# Designing a minibinder against a bacterial Hpt domain

This site on a bacterial Hpt domain-containing protein poses a mixed chemical problem. Its helices expose aromatic and aliphatic side chains beside carboxylates, amides and a histidine. A binder has to cover the nonpolar surface while compensating any polar group that it strips of water.

Target sequence: MSPSQNFIVDWDSLAENFDNDKFAIALVVDAFLESASESLDKVRQAVQSGEGKAIAMTAHSLKGAILNFGAQMAVSQAQALENHGYGEPGGNAKELFAGLEQSVAQLVAELNNESHRYRE

Starting minibinder, 69 residues: MEEEREAREFAEERRELIRILRRMRDRGVPRSELLMFVAAAMGVLAGDREELREILREAKEILEEVEEA

Backbone model:
């Protein structure tokens, strides 16, 4: 067990999934970093529209990308928003989105701050 | 167990994708194209073997095209 460190990204699982190959890890990270704003914008627009299917579909897609990194809080928030889009009770879509947006921002920040793990 | 066997096979397919992407880079495929390919695959890398197998097939076709040029 790693002592006392708390990361958003499950770095051990990510590295194991890609055989500690920094080239592959960097591609996955960079693909996410380059698409995250657009993915969030699609969720935001769906939430603003109030269309449940659009909320569920866009949240599901973002959840899939986040899953590569562990990022348990972001995954839970994306799942909650997806469930809300399917009509499950609980939560305000705009509040769920605000939490998700903050968690993705923190994920992005950690990916950038830990670049020594996948650069060079 | 069946779940462990499937997880091992999924890991092998992921490693094959990595090898293909590296060969694409070595044959001069621009990083921007590699990123678009990975972005399309990114939702499946976490767990859907059938979608990963389809992405592997597509990656192999691209590699064959660049190696024929």
């Amino acid at each position: 067990m790693s002592p006392s460190q708390n990361f958003i990204v499950d770095w051990d699982s990510l590295a194991e999934n890609f055989d500690n190959d920094k080239f592959a890890i960097a591609l996955v990270v960079d693909a996410f970093l380059e698409s995250a704003s657009e993915s969030l914008d699609k969720v935001r627009q769906a939430v603003q529209s109030g269309e449940g299917k659009a909320i569920a579909m866009t949240a599901h897609s973002l959840k899939g990308a986040i899953l590569n990194f562990g990022a348990q809080m972001a995954v839970s928030q994306a799942q909650a928003l997806e469930n809300h889009g399917y009509g499950e009770p609980g939560g305000n879509a705009k509040e769920l989105f605000a939490g998700l947006e903050q968690s993705v921002a923190q994920l992005v920040a950690e990916l950038n701050n830990e670049s020594h793990r996948y650069r060079e | 167990m069946e779940e462990e066997r499937e997880a091992r096979e999924f890991a092998e397919e992921r490693r094959e994708l990595i090898r293909i992407l590296r060969r694409m880079r070595d044959r001069g495929v621009p990083r921007s194209e590699l990123l678009m390919f990975v972005a399309a695959a990114m939702g499946v890398l976490a767990g859907d073997r059938e979608e990963l197998r389809e992405i592997l097939r597509e990656a192999k076709e691209i590699l064959e095209e660049v190696e024929e040029a």

All structures and binding outcomes here are computed predictions, not measurements.

At the start, binder helix 1 lies against the target from N17 to L27, while helix 2 covers target L27, V28 and A31 and reaches N68. Each trial mutates the best design so far, called the reference.

## Trial 1: R to H at position 15, R to L at position 22, R to V at position 25

With these mutations in place, the binder is predicted to bind far worse than the starting reference. Binder R15 and R22 form salt bridges with target D19 and D21, and R22 and R25 rest against target F23. The variant has no reliable bound structure. Losing both bridges is a plausible cause, but no single mutation can be blamed.

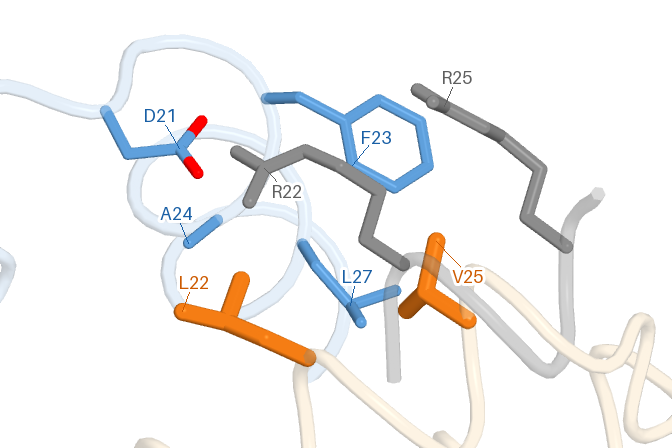
R to L at position 22 and R to V at position 25, with old side chains gray, new ones orange, and target D21, F23, A24 and L27 blue. Each close-up shows one of several predicted models, with close polar atoms joined by dashes; the description keeps to bonds found in a majority of the models.

## Trial 2: R to N at position 22, R to M at position 31, A to T at position 46

The predicted outcome for engagement of the target is a large loss. In the reference, binder R22 and R31 pair with target D21 and D30, and A46 touches target L67. The variant cannot be placed with confidence, so it is only an inference that the missing positive charges matter.

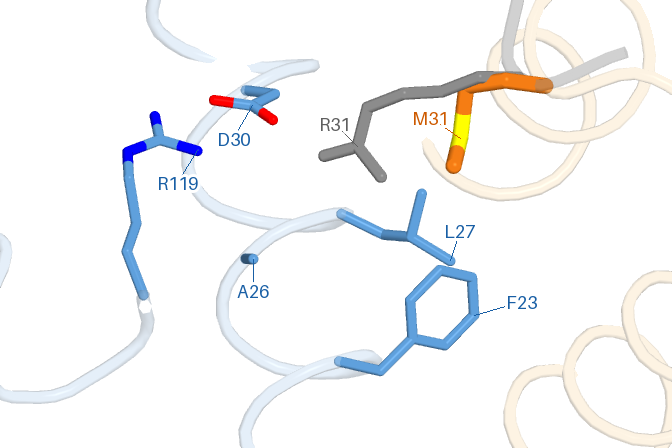
R to M at position 31, near target L27, D30 and R119.

## Trial 3: R to L at position 14, R to Y at position 15, R to V at position 22

One would expect this variant to bind far more weakly than the reference. Binder L14 lacks the arginine's hydrogen bonds to target N17, although Y15 now bonds to N17 and meets target F18. Binder V22 keeps contact with target F23, but the bridges to D19 and D21 are gone. The new contacts apparently do not repay these losses.

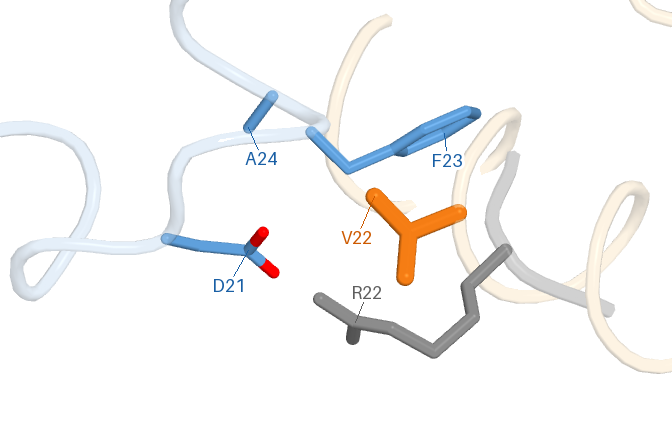
R to V at position 22, near target D21, F23 and A24.

## Trial 4: R to L at position 15, L to Y at position 35, A to Y at position 39

With these mutations, modelled binding is far worse. Binder position 15 trades its bridge to target D19 for contact with target F18. Position 35 leaves target L27, D30 and A31 for E34, and Y39 hydrogen-bonds to target S39. Binder R14 and M42 also lose contacts, suggesting that the bulky rings may shift the binder.

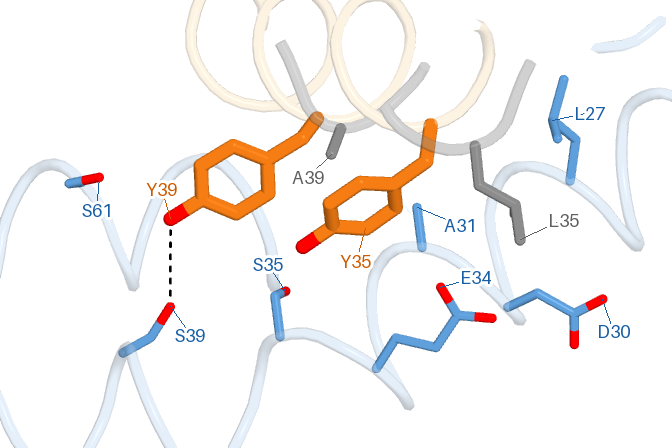
L to Y at position 35 and A to Y at position 39, near target A31, E34 and S39.

## Trial 5: I to F at position 18, R to D at position 25, L to Q at position 45

The computed outcome is an improvement, and all three mutations are carried into the new reference. Binder F18 keeps the isoleucine's contacts with target F18 and A24 and extends to L27 and V28. Binder Q45 leaves target F18, lies against G64 and L67, and hydrogen-bonds to the backbone and side chain of H60. Binder D25 still touches target F23, while R14 gains a hydrogen bond to target N68 and loses one to the N17 backbone.

A broader nonpolar side chain on a nonpolar patch and an amide beside a histidine both make chemical sense, though their contributions cannot be separated.

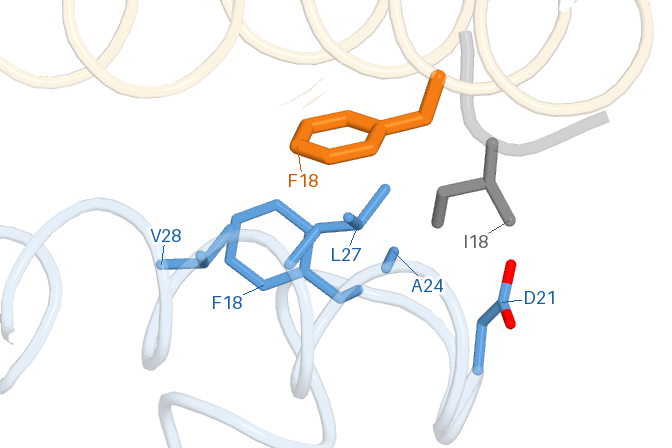
I to F at binder position 18, near target F18, A24, L27 and V28.

## Trial 6: L to W at position 21

One would expect the W21 variant to bind more weakly than the reference. Binder L21 only grazes target F23 and L27. Tryptophan settles onto target L27 and V28, but binder F18 loses those same contacts. The two rings appear to compete for one patch.

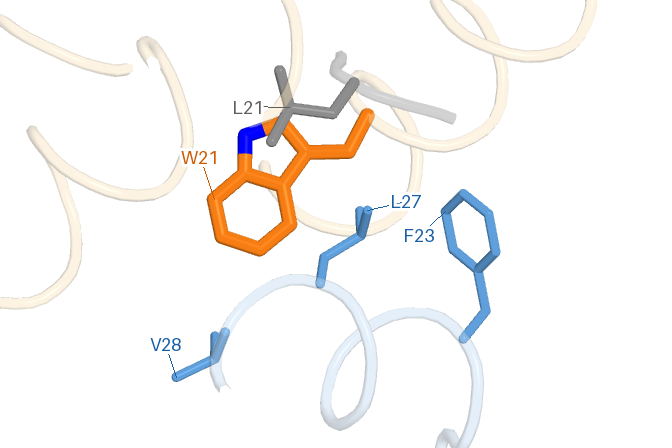
L to W at position 21, near target F23, L27 and V28.

## Trial 7: M to I at position 42, E to R at position 54, E to G at position 68

With these mutations in place, the binder is predicted to bind far worse. Binder M42 lies against target V28, A65 and N68, with backbone hydrogen bonds to the last two. Neither glutamate, both in binder helix 3, steadily contacts the target. No dependable pose emerges, so either local fit or the binder's own fold could be responsible.

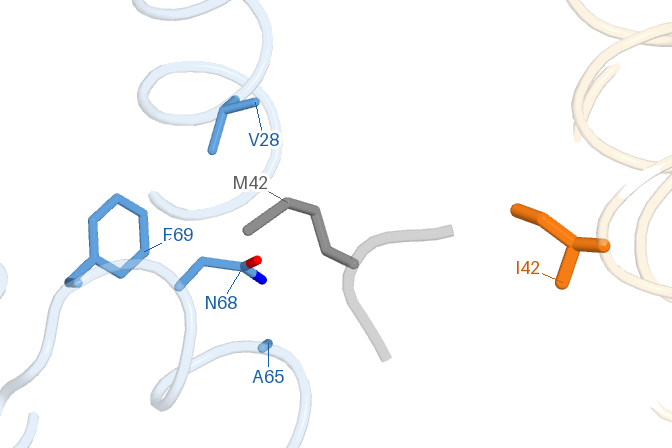
M to I at position 42, overlaid on the reference pose near target V28, A65 and N68.

## Trial 8: R to K at position 22, M to I at position 42, G to A at position 43

The predicted outcome is a large loss, again without a trustworthy pose. Binder K22 keeps the charge that suits target D21, I42 remains nonpolar, and A43 adds just a methyl group near target S61, G64 and A65. Each mutation looks conservative, but keeping a chemical class does not guarantee keeping the fit.

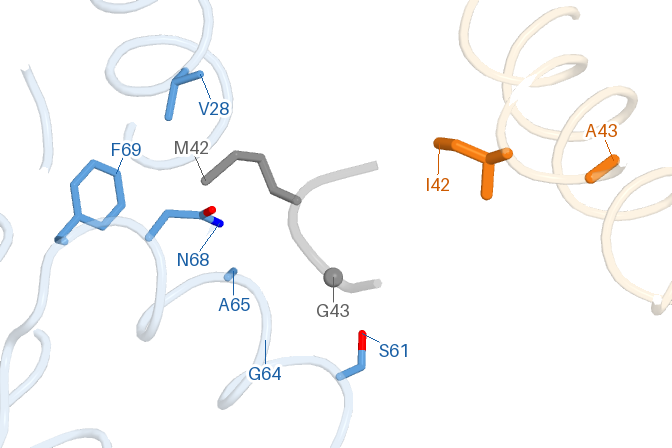
M to I at position 42 and G to A at position 43, overlaid on the reference pose near target V28, G64, A65 and N68.

## Trial 9: R to H at position 15

One would expect the H15 variant to bind about as tightly as the reference, which stays unchanged. Binder R15 by now only brushes target N17 and D19, so there is probably little to lose. Histidine adds a hydrogen bond to the target N17 backbone without evident benefit.

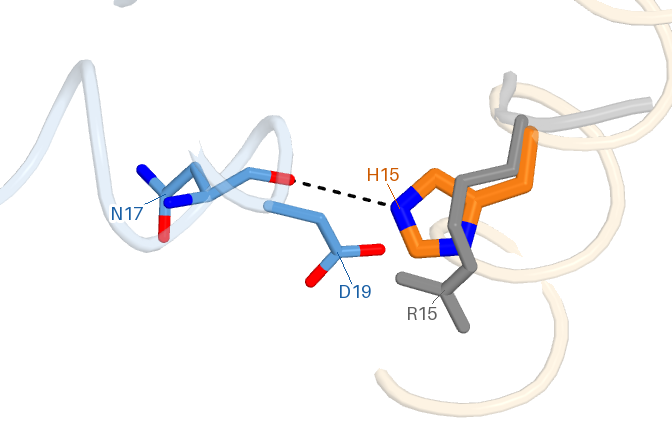
R to H at position 15, near target N17 and D19.

## Trial 10: L to K at position 35

With K35 in place, modelled binding is worse. Binder L35 covers target L27, D30 and A31; lysine keeps only D30 of these and forms a salt bridge with E34. Meanwhile binder R31 loses its bridge to target D30 and its contact with L27. The new ion pair seems not to cover that cost.

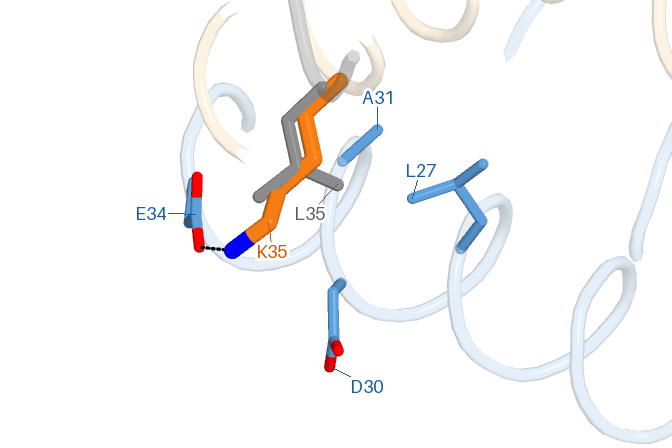
L to K at position 35, near target L27, D30, A31 and E34.

## Trial 11: G to A at position 43

The computed outcome of A43 is an improvement, and this variant becomes the reference. Both residues make only light contact with target S61, G64 and A65, so contacts do not explain the gain. Alanine favors helices more than glycine does and may steady binder helix 2. The loss in trial 8 therefore probably involves its other mutations.

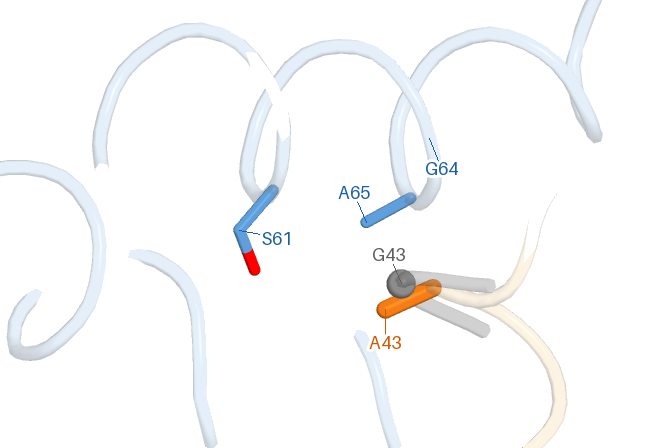
G to A at position 43, near target S61, G64 and A65.

## Trial 12: R to Q at position 14, R to K at position 22, M to I at position 42

One would expect this variant to bind far more weakly than the new reference. Binder R14 and M42 both hydrogen-bond to target N68, and R22 pairs with target D21. Separate parts of the interface thus change together, and no reliable structure shows which suffers most.

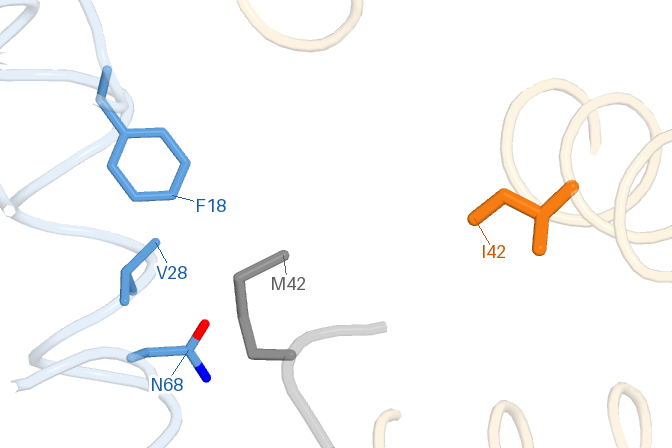
M to I at position 42, superimposed on the reference pose near target F18, V28 and N68.

## Trial 13: M to I at position 42

With I42 alone, the binder is predicted to bind far worse and finds no convincing pose. Methionine is long, flexible and unbranched, which may let it fit against target V28 and N68 where isoleucine, branched next to the backbone, cannot. This mutation could account for trials 7, 8 and 12, although it does not show their other mutations to be harmless.

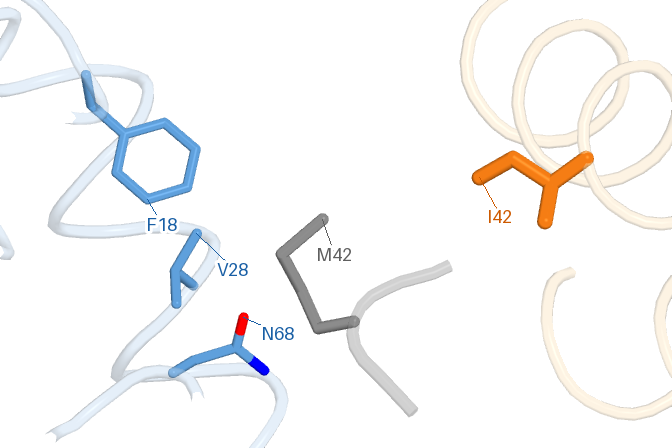
M to I at position 42 alone, overlaid on the reference pose near target F18, V28 and N68.

## Trial 14: R to E at position 15, D to N at position 25, M to T at position 42

The predicted outcome for engagement is a large loss. Binder E15 loses the arginine's faint contacts, N25 still meets target F23, and T42 retains target V28 and N68 while adding a backbone hydrogen bond to A65. These contacts do not explain the drop. Threonine branches as isoleucine does, and E15 brings negative charge near target D19, so either might contribute.

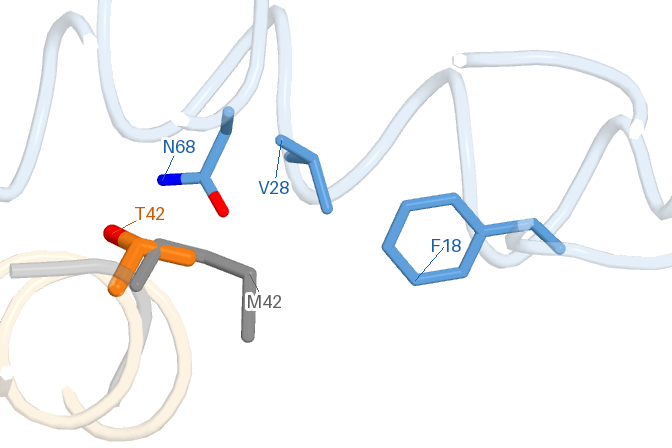
M to T at position 42, near target F18, V28 and N68.

## Trial 15: Q to W at position 45

One would expect the W45 variant to bind far more weakly. Binder Q45, in a loop, hydrogen-bonds to target H60 and rests on G64 and L67, whereas the variant's placement is uncertain. An amide can both donate and accept hydrogen bonds; the indole offers only a donor and may be too bulky here.

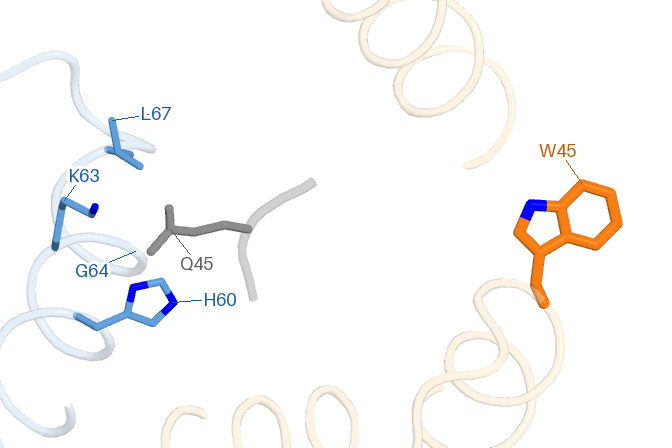
Q to W at position 45, overlaid on the reference pose near target H60, G64 and L67.

## Trial 16: R to K at position 31, L to W at position 35, D to N at position 48

With these mutations, computed binding is far worse. Binder W35 keeps the leucine's contacts and adds target E34. However, K31 and N48 make no lasting contact, giving up the salt bridge to target D30 and a hydrogen bond to target H60. The lost polar links, the ring's bulk or both may be responsible.

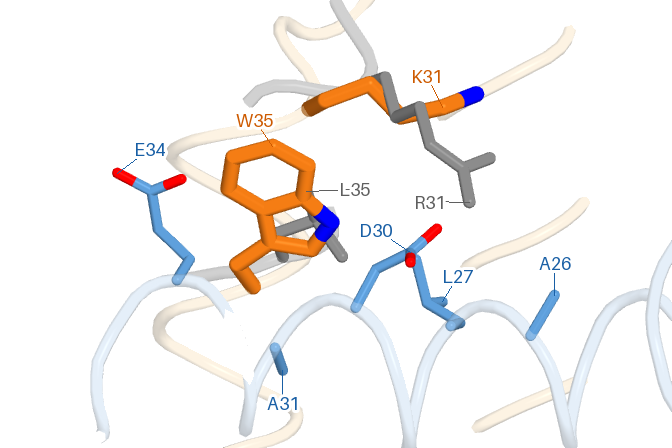
L to W at position 35 and R to K at position 31, near target L27, D30, A31 and E34.

## Trial 17: E to A at position 65

The modelled outcome of this mutation is a large loss, with no credible pose. Binder E65 sits in helix 3 and has no persistent target contact, so the interface offers no explanation. It might support the binder's own fold.

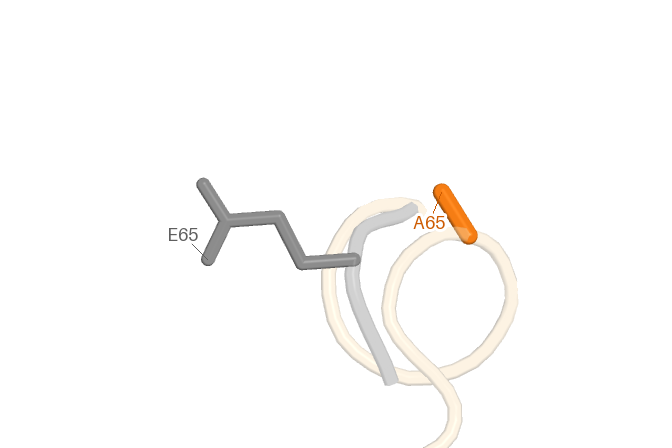
E to A at binder position 65, with no target residue close enough to draw.

## Trial 18: R to V at position 14, D to G at position 25, L to I at position 35

One would expect this variant to bind far more weakly than the reference. Binder V14 and G25 lose contact with target N68 and F23, respectively, and I35 exchanges target L27 for E34. Binder M42 gains nonpolar contacts but loses its hydrogen bond to target N68, and Q45 loses its bond to the target H60 backbone. Such distant effects suggest that the binder shifts as a whole.

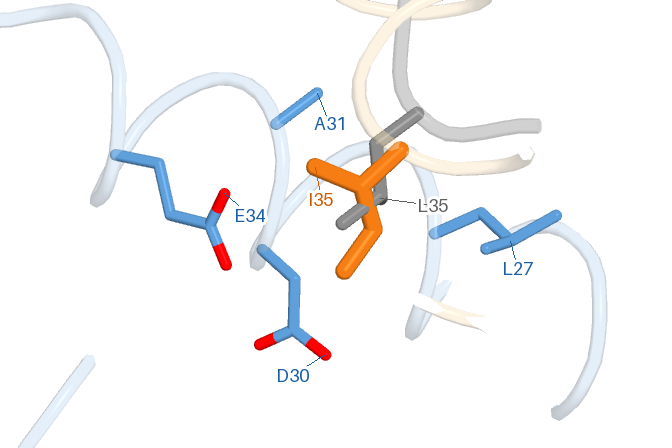
L to I at position 35, near target L27, D30, A31 and E34.

## The resulting design

The best design is the reference from trial 11. It carries I to F at position 18, R to D at position 25, G to A at position 43 and L to Q at position 45. It is predicted to bind far better than the start, through a confidently modelled interface.

Final sequence: MEEEREAREFAEERRELFRILRRMDDRGVPRSELLMFVAAAMAVQAGDREELREILREAKEILEEVEEA

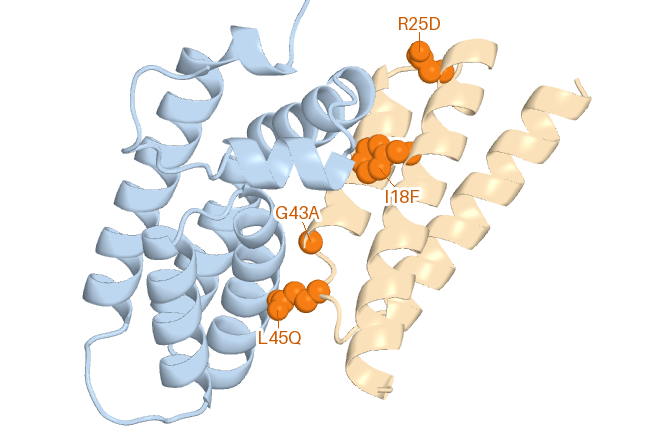
The whole final complex, with the target pale blue, the binder pale orange and side chains that differ from the start as orange spheres.

## What this target wants from a binder

The predictions favor a nonpolar center, with binder F18, L35, V38 and M42 covering the target surface around L27, V28 and A31. Single mutations support methionine over isoleucine at position 42, leucine over lysine at 35, and alanine over glycine at 43.

Around that center they favor matched polar partners: binder R22 and R31 for target D21 and D30, binder R14 for target N68, and binder Q45 and D48 for target H60. Binder R22 and D25 also cover target F23. Most of this evidence, like that for binder F18, comes from combined mutations and is less certain. Position 15 accepts arginine or histidine.

The predictions argue against branching next to the backbone at binder position 42, tryptophan at 21 or 45, and trading established contacts for new ones at 35. They also favor keeping binder E65, even though it lies away from the target.